Q: What is the target, and where is the site?

A: It is a DUF2325 domain-containing protein from Marispirochaeta, with a mostly helical site. All structures and binding outcomes here are computer predictions, not measurements.

Q: The target sequence is: MKIVIAGGIKSMERQYKELSRQHGAKCTLFNRNVPDLAKRIRNANAVIVFTNEVSHKMASNCSKTCKKYSICIRRLSSSSMCKLEQALTEIVSNQKSA

The starting nanobody, numbered sequentially along its chain, is: QVQLVESGGGLVQTGDSLRLSCAASGRTSSIRAVGWFRQAPGKERELVAAIHLRFDITYYADFAKGRFTISRDNAKNMLYLRMSSLKPEDTAVYYCAALARPGPIIREEMYDYWGQGTQVTVSS

Folding the sequences together gives this model.
Amino acid sequence: MKIVIAGGIKSMERQYKELSRQHGAKCTLFNRNVPDLAKRIRNANAVIVFTNEVSHKMASNCSKTCKKYSICIRRLSSSSMCKLEQALTEIVSNQKSA
Amino acid sequence: QVQLVESGGGLVQTGDSLRLSCAASGRTSSIRAVGWFRQAPGKERELVAAIHLRFDITYYADFAKGRFTISRDNAKNMLYLRMSSLKPEDTAVYYCAALARPGPIIREEMYDYWGQGTQVTVSS
């Protein structure tokens, strides 16, 4: 399962990836609104947005792209590991995966 | 360590309801999620329903949706599975299981503590 994380702290990338791996997911972290973001979202199973850590433009790009391609999106107001764990648990429980 | 004891199984007829109970004891504060699994004769064990105790996130297998409800009583360390509209294909040994580490609540390999099971038999 592939996920895109928009926002977060770059120094925490290892922790985000490890928690994702524990839930059977590979994550890609984006902390800027770059051209390749929409392509990565298109190929993802889900997107997690840390809304307090991205620009309004970046959050809007994520939302519009997810709506266009029917990609699951979760918006979190905090980048705490507890909030990420909750989001991962929800996403994985709603997916048809082995 | 955590100990789990199921109860409430038995012989019932098609269309009946039945409530399974699971009593947890030991280091219950370490439990992050609980799942109900079942194994019919000659089949692999399969997840029926699960609940994450901190986040209240639930999962139900497709065959359970609309018929089964997982619930809990944290004060009593009790977990429940209420089964309604029972069918002969629901005949199985039902197991309570507990997960005590971070990870997906839908994956059987994440569950380290298991009860001995309770038989549910649904006659036509």

How do they meet?

A: In the nanobody's CDR1, Arg32 forms a salt bridge with target Glu85. In CDR2, Phe55 rests on target Cys82, Glu85 and Gln86, and Ile57 on target Gln86, Thr89 and Glu90. In CDR3, Pro104 meets target His23, and Ile106 meets target Val92 and Ser93. Each design mutates the incumbent, the best nanobody so far.

Q: Does Ile57 to Val with Pro104 to Leu strengthen the nanobody's hold?

A: No, predicted binding gets far weaker. Both mutations alter packing residues, and no reliable pose remains to show which is responsible.

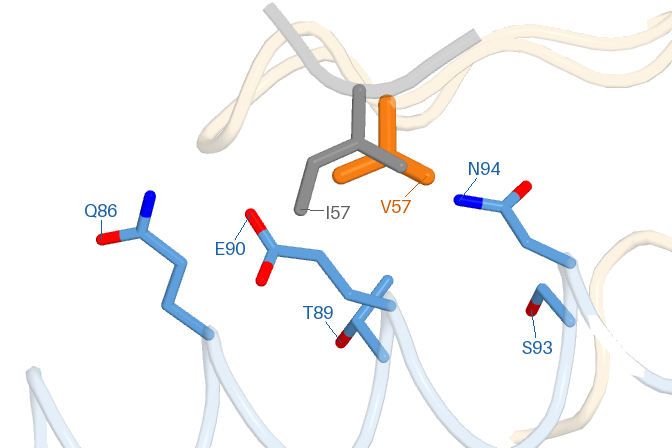
Ile57 to Val (old side chain gray, new orange), with target Gln86, Thr89, Glu90 and Ser93 in blue. In every panel, a dashed line is a polar contact in that particular model; some don't hold up in repeat predictions, and the text doesn't count them.

Q: Does Gly103 to His reduce affinity?

A: Yes, predicted affinity falls sharply. This CDR3 glycine only grazes target Gln22 and His23, yet the histidine design has no dependable pose. The loop may need glycine's smallness or backbone freedom.

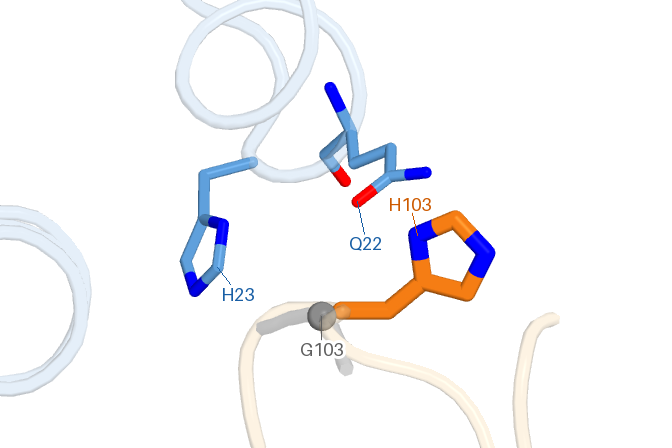
Gly103 to His, with target Gln22 and His23.

Q: Does Pro104 to Ala with Arg107 to Ser leave the target bound more firmly?

A: Yes, more firmly in the prediction, and this becomes the incumbent. Ala104 keeps proline's contact with target His23, while neither residue at CDR3 position 107 steadily touches the target. The contacts do not explain the gain, and neither mutation can take sole credit.

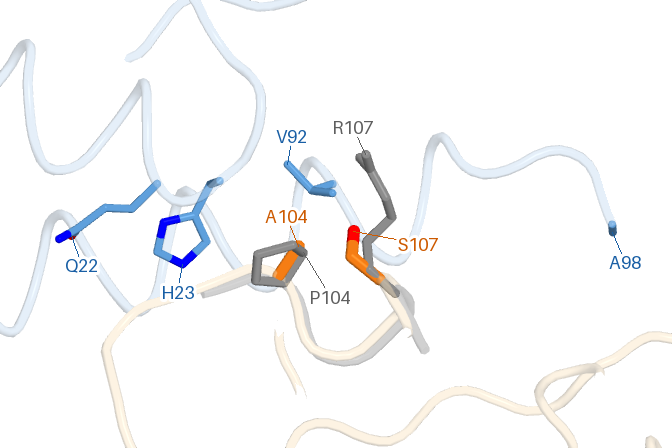
Pro104 to Ala and Arg107 to Ser, with target Gln22, His23, Val92 and Ala98.

Q: Should Ile57 to Val alone be considered a gain-of-binding mutation?

A: No, it is predicted to be about neutral, so Ile57 stays. Valine, also beta-branched, keeps the packing against target Thr89 and Glu90, and binder Phe55 now reaches Thr89 too. This casts suspicion on Leu104 in the earlier pair, though the background differs.

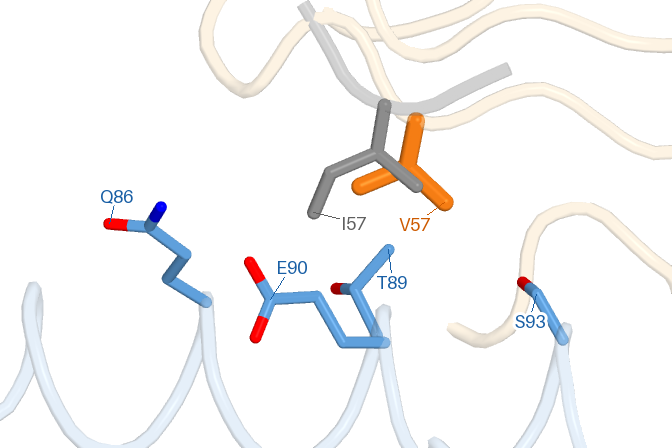
Ile57 to Val, with target Gln86, Thr89, Glu90 and Ser93.

Q: How does Arg32 to Ile affect the thermodynamic favorability of binding?

A: Computed favorability goes down. Uncharged isoleucine gives up the salt bridge to target Glu85 and finds no steady contact instead, which probably explains the loss.

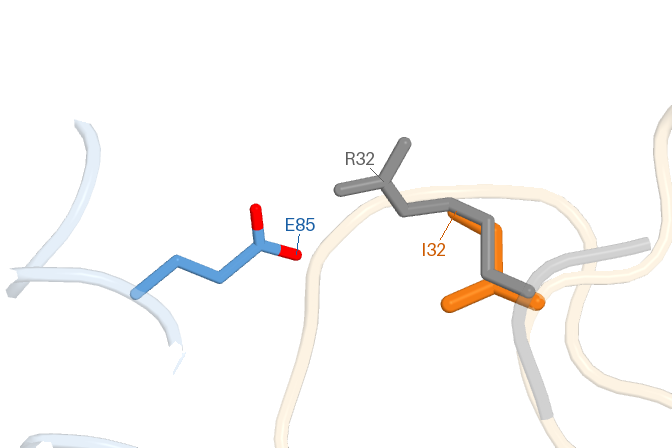
Arg32 to Ile, with target Glu85.

Q: Does Ile57 to Met strengthen binding?

A: No, modelled binding is far weaker. Isoleucine's fit against target Thr89 and Glu90 gives way to an uncertain pose. A longer, flexible chain may suit this spot less than a compact, branched one.

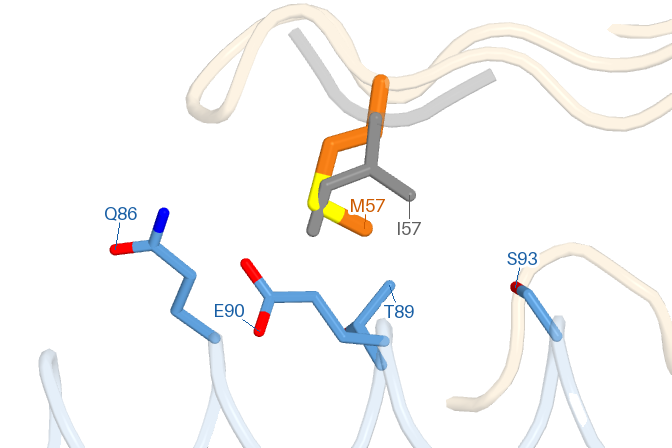
Ile57 to Met, with target Gln86, Thr89, Glu90 and Ser93.

Q: Does Ile57 to Gln with Met110 to Gln reduce affinity?

A: Yes, expected affinity drops steeply. Polar amides replace hydrophobic side chains, one lying against target Thr89 and Glu90, the other, in CDR3, brushing target Gln22. No trustworthy pose emerges, and the two effects cannot be separated.

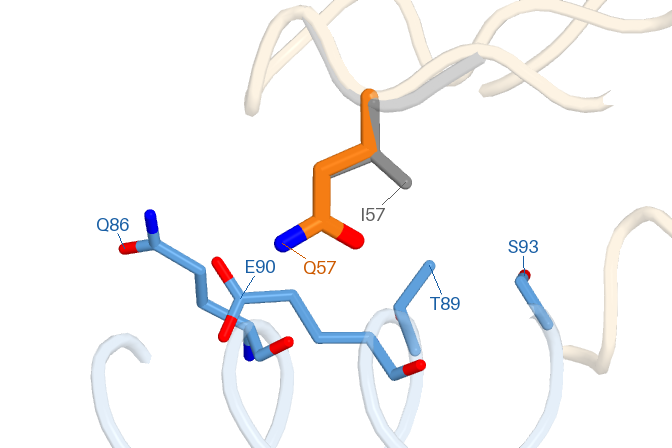
Ile57 to Gln, overlaid on the earlier pose, with target Gln86, Thr89, Glu90 and Ser93.

Q: Does Arg54 to Gly with Gly103 to Lys hold the target more firmly than the incumbent does?

A: No, far less firmly, by prediction. Beforehand, Arg54 in CDR2 skims target Cys82, and Gly103 skims target Gln22 and His23; afterward the placement is uncertain. This fits a need for glycine at 103, although position 54 may contribute.

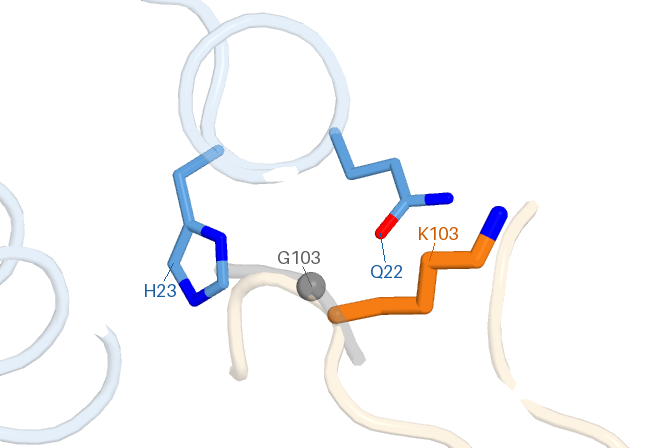
Gly103 to Lys, with target Gln22 and His23.

Q: Is Ile106 to Trp a gain-of-binding mutation?

A: No, a large loss is predicted. Isoleucine nestles against target Val92, Ser93 and Lys96 in the incumbent, whereas tryptophan yields no convincing pose. Its double ring may be too bulky.

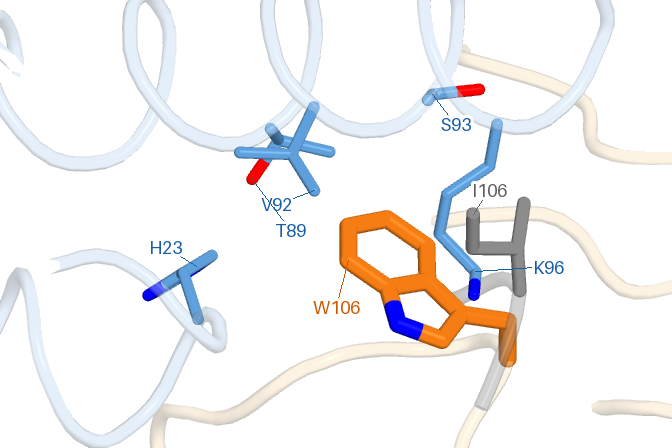
Ile106 to Trp, with target His23, Thr89, Val92, Ser93 and Lys96.

Q: How does Phe55 to Tyr with Pro102 to Phe affect the favorability of binding?

A: It goes up in the prediction, making this the incumbent. Phe55 lay against target Cys82, Glu85 and Gln86; tyrosine, with its added hydroxyl, keeps Gln86 and hydrogen-bonds to the Cys82 backbone. In CDR3, Pro102 only grazed target Leu19, Gln22, His23 and Glu85; phenylalanine presses against target Leu19, Met81, Cys82 and Glu85, plausibly covering a largely hydrophobic patch.

The pose also shifts: binder His52 packs against and hydrogen-bonds to target Glu85, and binder Thr58 makes a backbone hydrogen bond to target Ser93. The gain belongs to the pair of mutations.

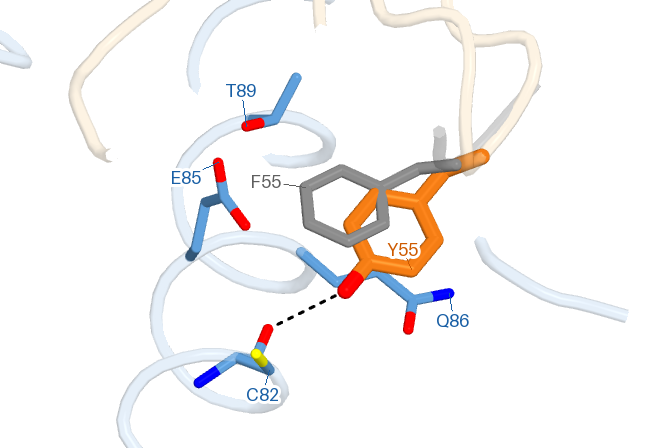
Phe55 to Tyr, with target Cys82, Glu85, Gln86 and Thr89.

Q: Does Phe102 to Lys strengthen the hold?

A: No, predicted binding weakens greatly. Lysine still reaches target Leu19 and Glu85 but loses Met81 and Cys82. Binder Tyr55 replaces His52 as a partner for target Glu85, and binder Thr58 loses its bond to target Ser93. The patch appears to prefer a broad nonpolar ring, despite the nearby acid.

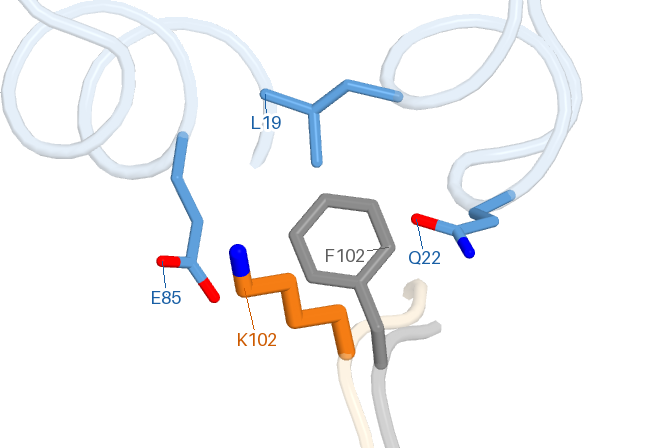
Phe102 to Lys, the old binder overlaid on the new pose, with target Leu19, Gln22 and Glu85.

Q: Does Ala104 to Gly with Glu109 to Asp reduce affinity?

A: Yes, computed affinity is much lower. Glycine keeps the backbone hydrogen bond to target Gln22 but loses alanine's packing against Gln22 and His23. At CDR3 position 109, aspartate preserves a salt bridge to target Arg21 and escapes the like charge of target Glu18, while binder Ser107 gains contact with target Gln22. Losing alanine's methyl may outweigh these benefits, but neither mutation is isolated.

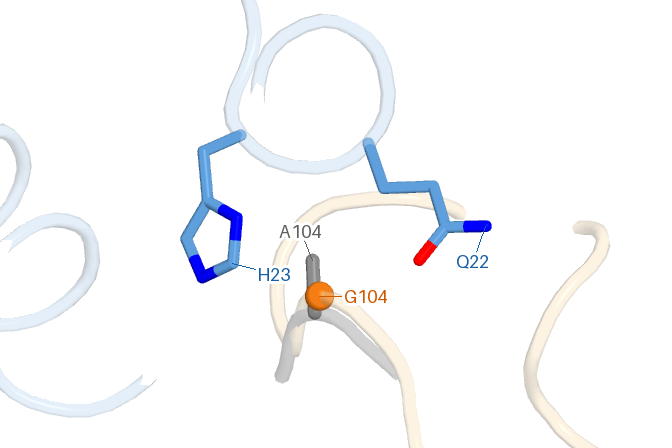
Ala104 to Gly, with target Gln22 and His23.

Q: Does Gly103 to Tyr leave the target bound more firmly?

A: No, the predicted hold is far looser. Glycine now lightly touches target Gln22 and Glu85, and tyrosine leaves no reliable pose. Again, the loop seems intolerant of a large side chain here.

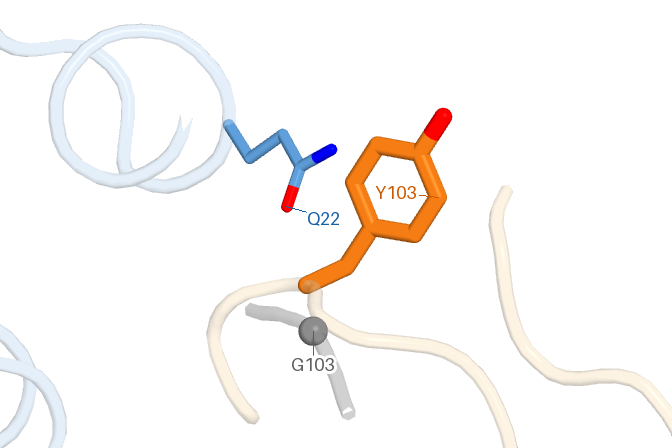
Gly103 to Tyr, with target Gln22.

Q: Should His52 to Tyr with Met110 to Leu count as a gain-of-binding design?

A: No, it loses heavily in predicted binding. In the incumbent, His52 in CDR2 hydrogen-bonds to target Glu85 and leans on Glu85 and Thr89, while Met110 rests on target Gln22. The new design cannot be placed with confidence; tyrosine may crowd its site, but either mutation could be responsible.

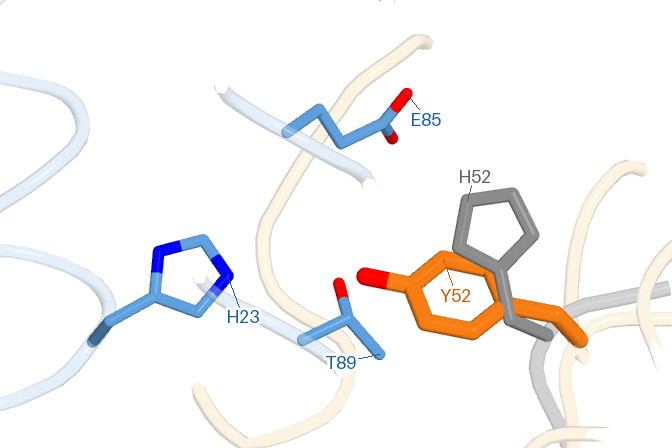
His52 to Tyr, overlaid on the earlier pose, with target His23, Glu85 and Thr89.

Q: What does Ile57 to Tyr do to the favorability of binding?

A: Modelled favorability drops sharply. No dependable pose replaces isoleucine's packing against target Thr89 and Glu90. With valine tolerated and methionine not, compact branching looks important.

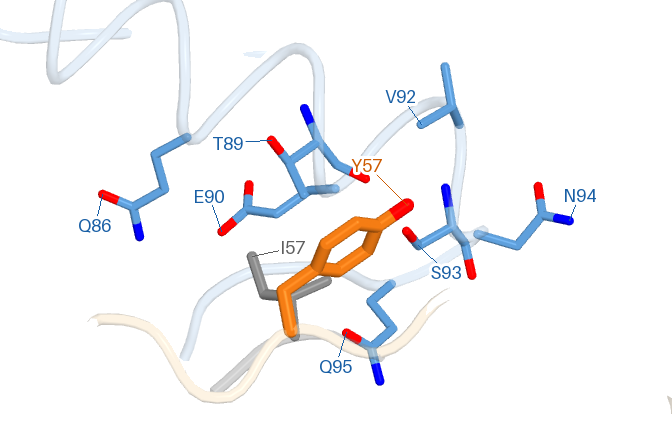
Ile57 to Tyr, overlaid on the earlier pose, with target residues including Gln86, Thr89, Glu90 and Ser93.

Q: Does Phe102 to Ile with Ala104 to Pro strengthen binding?

A: No, it is expected to be far weaker. Isoleucine retains target Leu19, Cys82 and Glu85 but misses Met81. Proline still touches target Gln22 and His23 but loses the backbone hydrogen bond to Gln22, perhaps because it lacks an amide hydrogen. Binder Met110 also loses its packing against target Gln22. Any of these losses could matter.

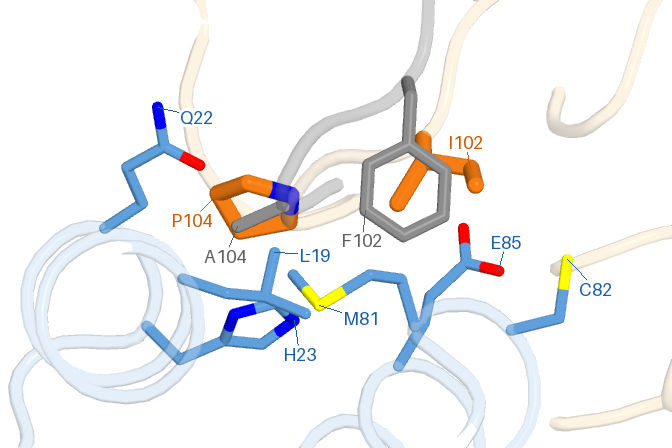
Phe102 to Ile and Ala104 to Pro, with target Leu19, Gln22, His23, Met81, Cys82 and Glu85.

Q: Does Ile31 to Leu reduce affinity?

A: No, it raises predicted affinity and joins the incumbent. Neither side chain at this CDR1 position steadily contacts the target, and binder Tyr55 loses its hydrogen bond to target Cys82, so the contacts leave the gain unexplained.

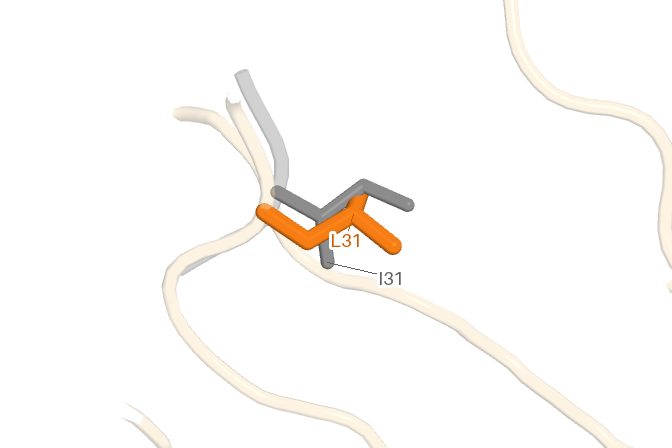
Ile31 to Leu, with no target residue close enough to draw.

Q: Does Arg54 to Val leave the target bound more firmly?

A: No, about as firmly in the prediction, so Arg54 stays. Valine gives up arginine's faint touch on target Cys82, while binder Tyr55 regains its bond to that residue's backbone. That bond alone seems not to be decisive.

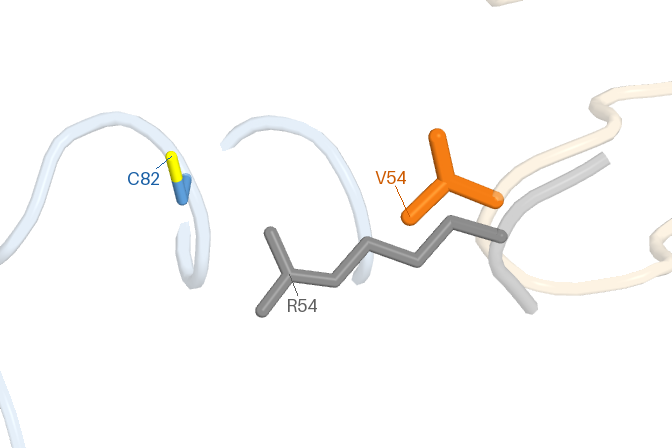
Arg54 to Val, with target Cys82.

Q: Which design is best overall?

A: The one carrying Ile31 to Leu, Phe55 to Tyr, Pro102 to Phe, Pro104 to Ala and Arg107 to Ser. It is predicted to bind far better than the start, with moderate confidence in its interface.

Its sequence is: QVQLVESGGGLVQTGDSLRLSCAASGRTSSLRAVGWFRQAPGKERELVAAIHLRYDITYYADFAKGRFTISRDNAKNMLYLRMSSLKPEDTAVYYCAALARFGAIISEEMYDYWGQGTQVTVSS

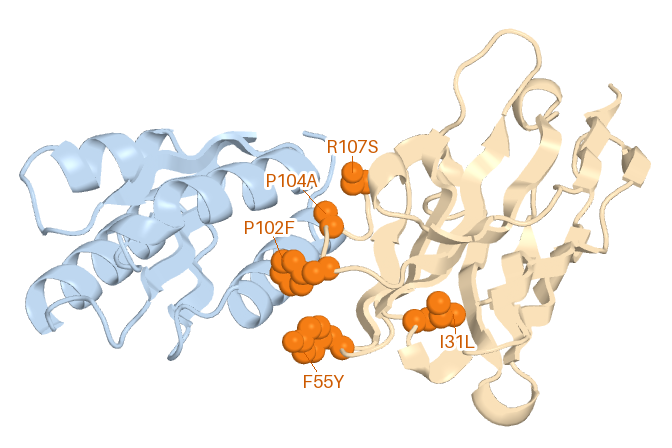
The whole final complex, target pale blue and binder pale orange, with side chains that differ from the start as orange spheres.

Q: What does this target want from a binder?

A: In CDR3, the predictions favor an aromatic Phe102 over target Leu19, Met81, Cys82 and Glu85, glycine at 103, and a small Ala104 that touches target Gln22 and His23 and offers a backbone hydrogen bond. Aliphatic Ile105 and Ile106 cover target Thr89, His23 and Val92, acidic Glu109 pairs with target Arg21, and Met110 meets target Gln22.

In CDR2, they favor a hydrogen-bonding His52 facing target Glu85, an aromatic Tyr55 against target Gln86, and isoleucine or valine at 57 against target Thr89 and Glu90. Binder Thr58, Tyr59 and framework Lys65 extend the interface to target Ser93, Val92 and Gln95, respectively.

They disfavor bulky side chains at binder position 103, methionine or tyrosine at 57, tryptophan at 106, lysine at 102 and, at least in the earlier pose, isoleucine in place of Arg32. Glycine or proline at 104 also looks unfavorable, though that evidence comes only from paired mutations.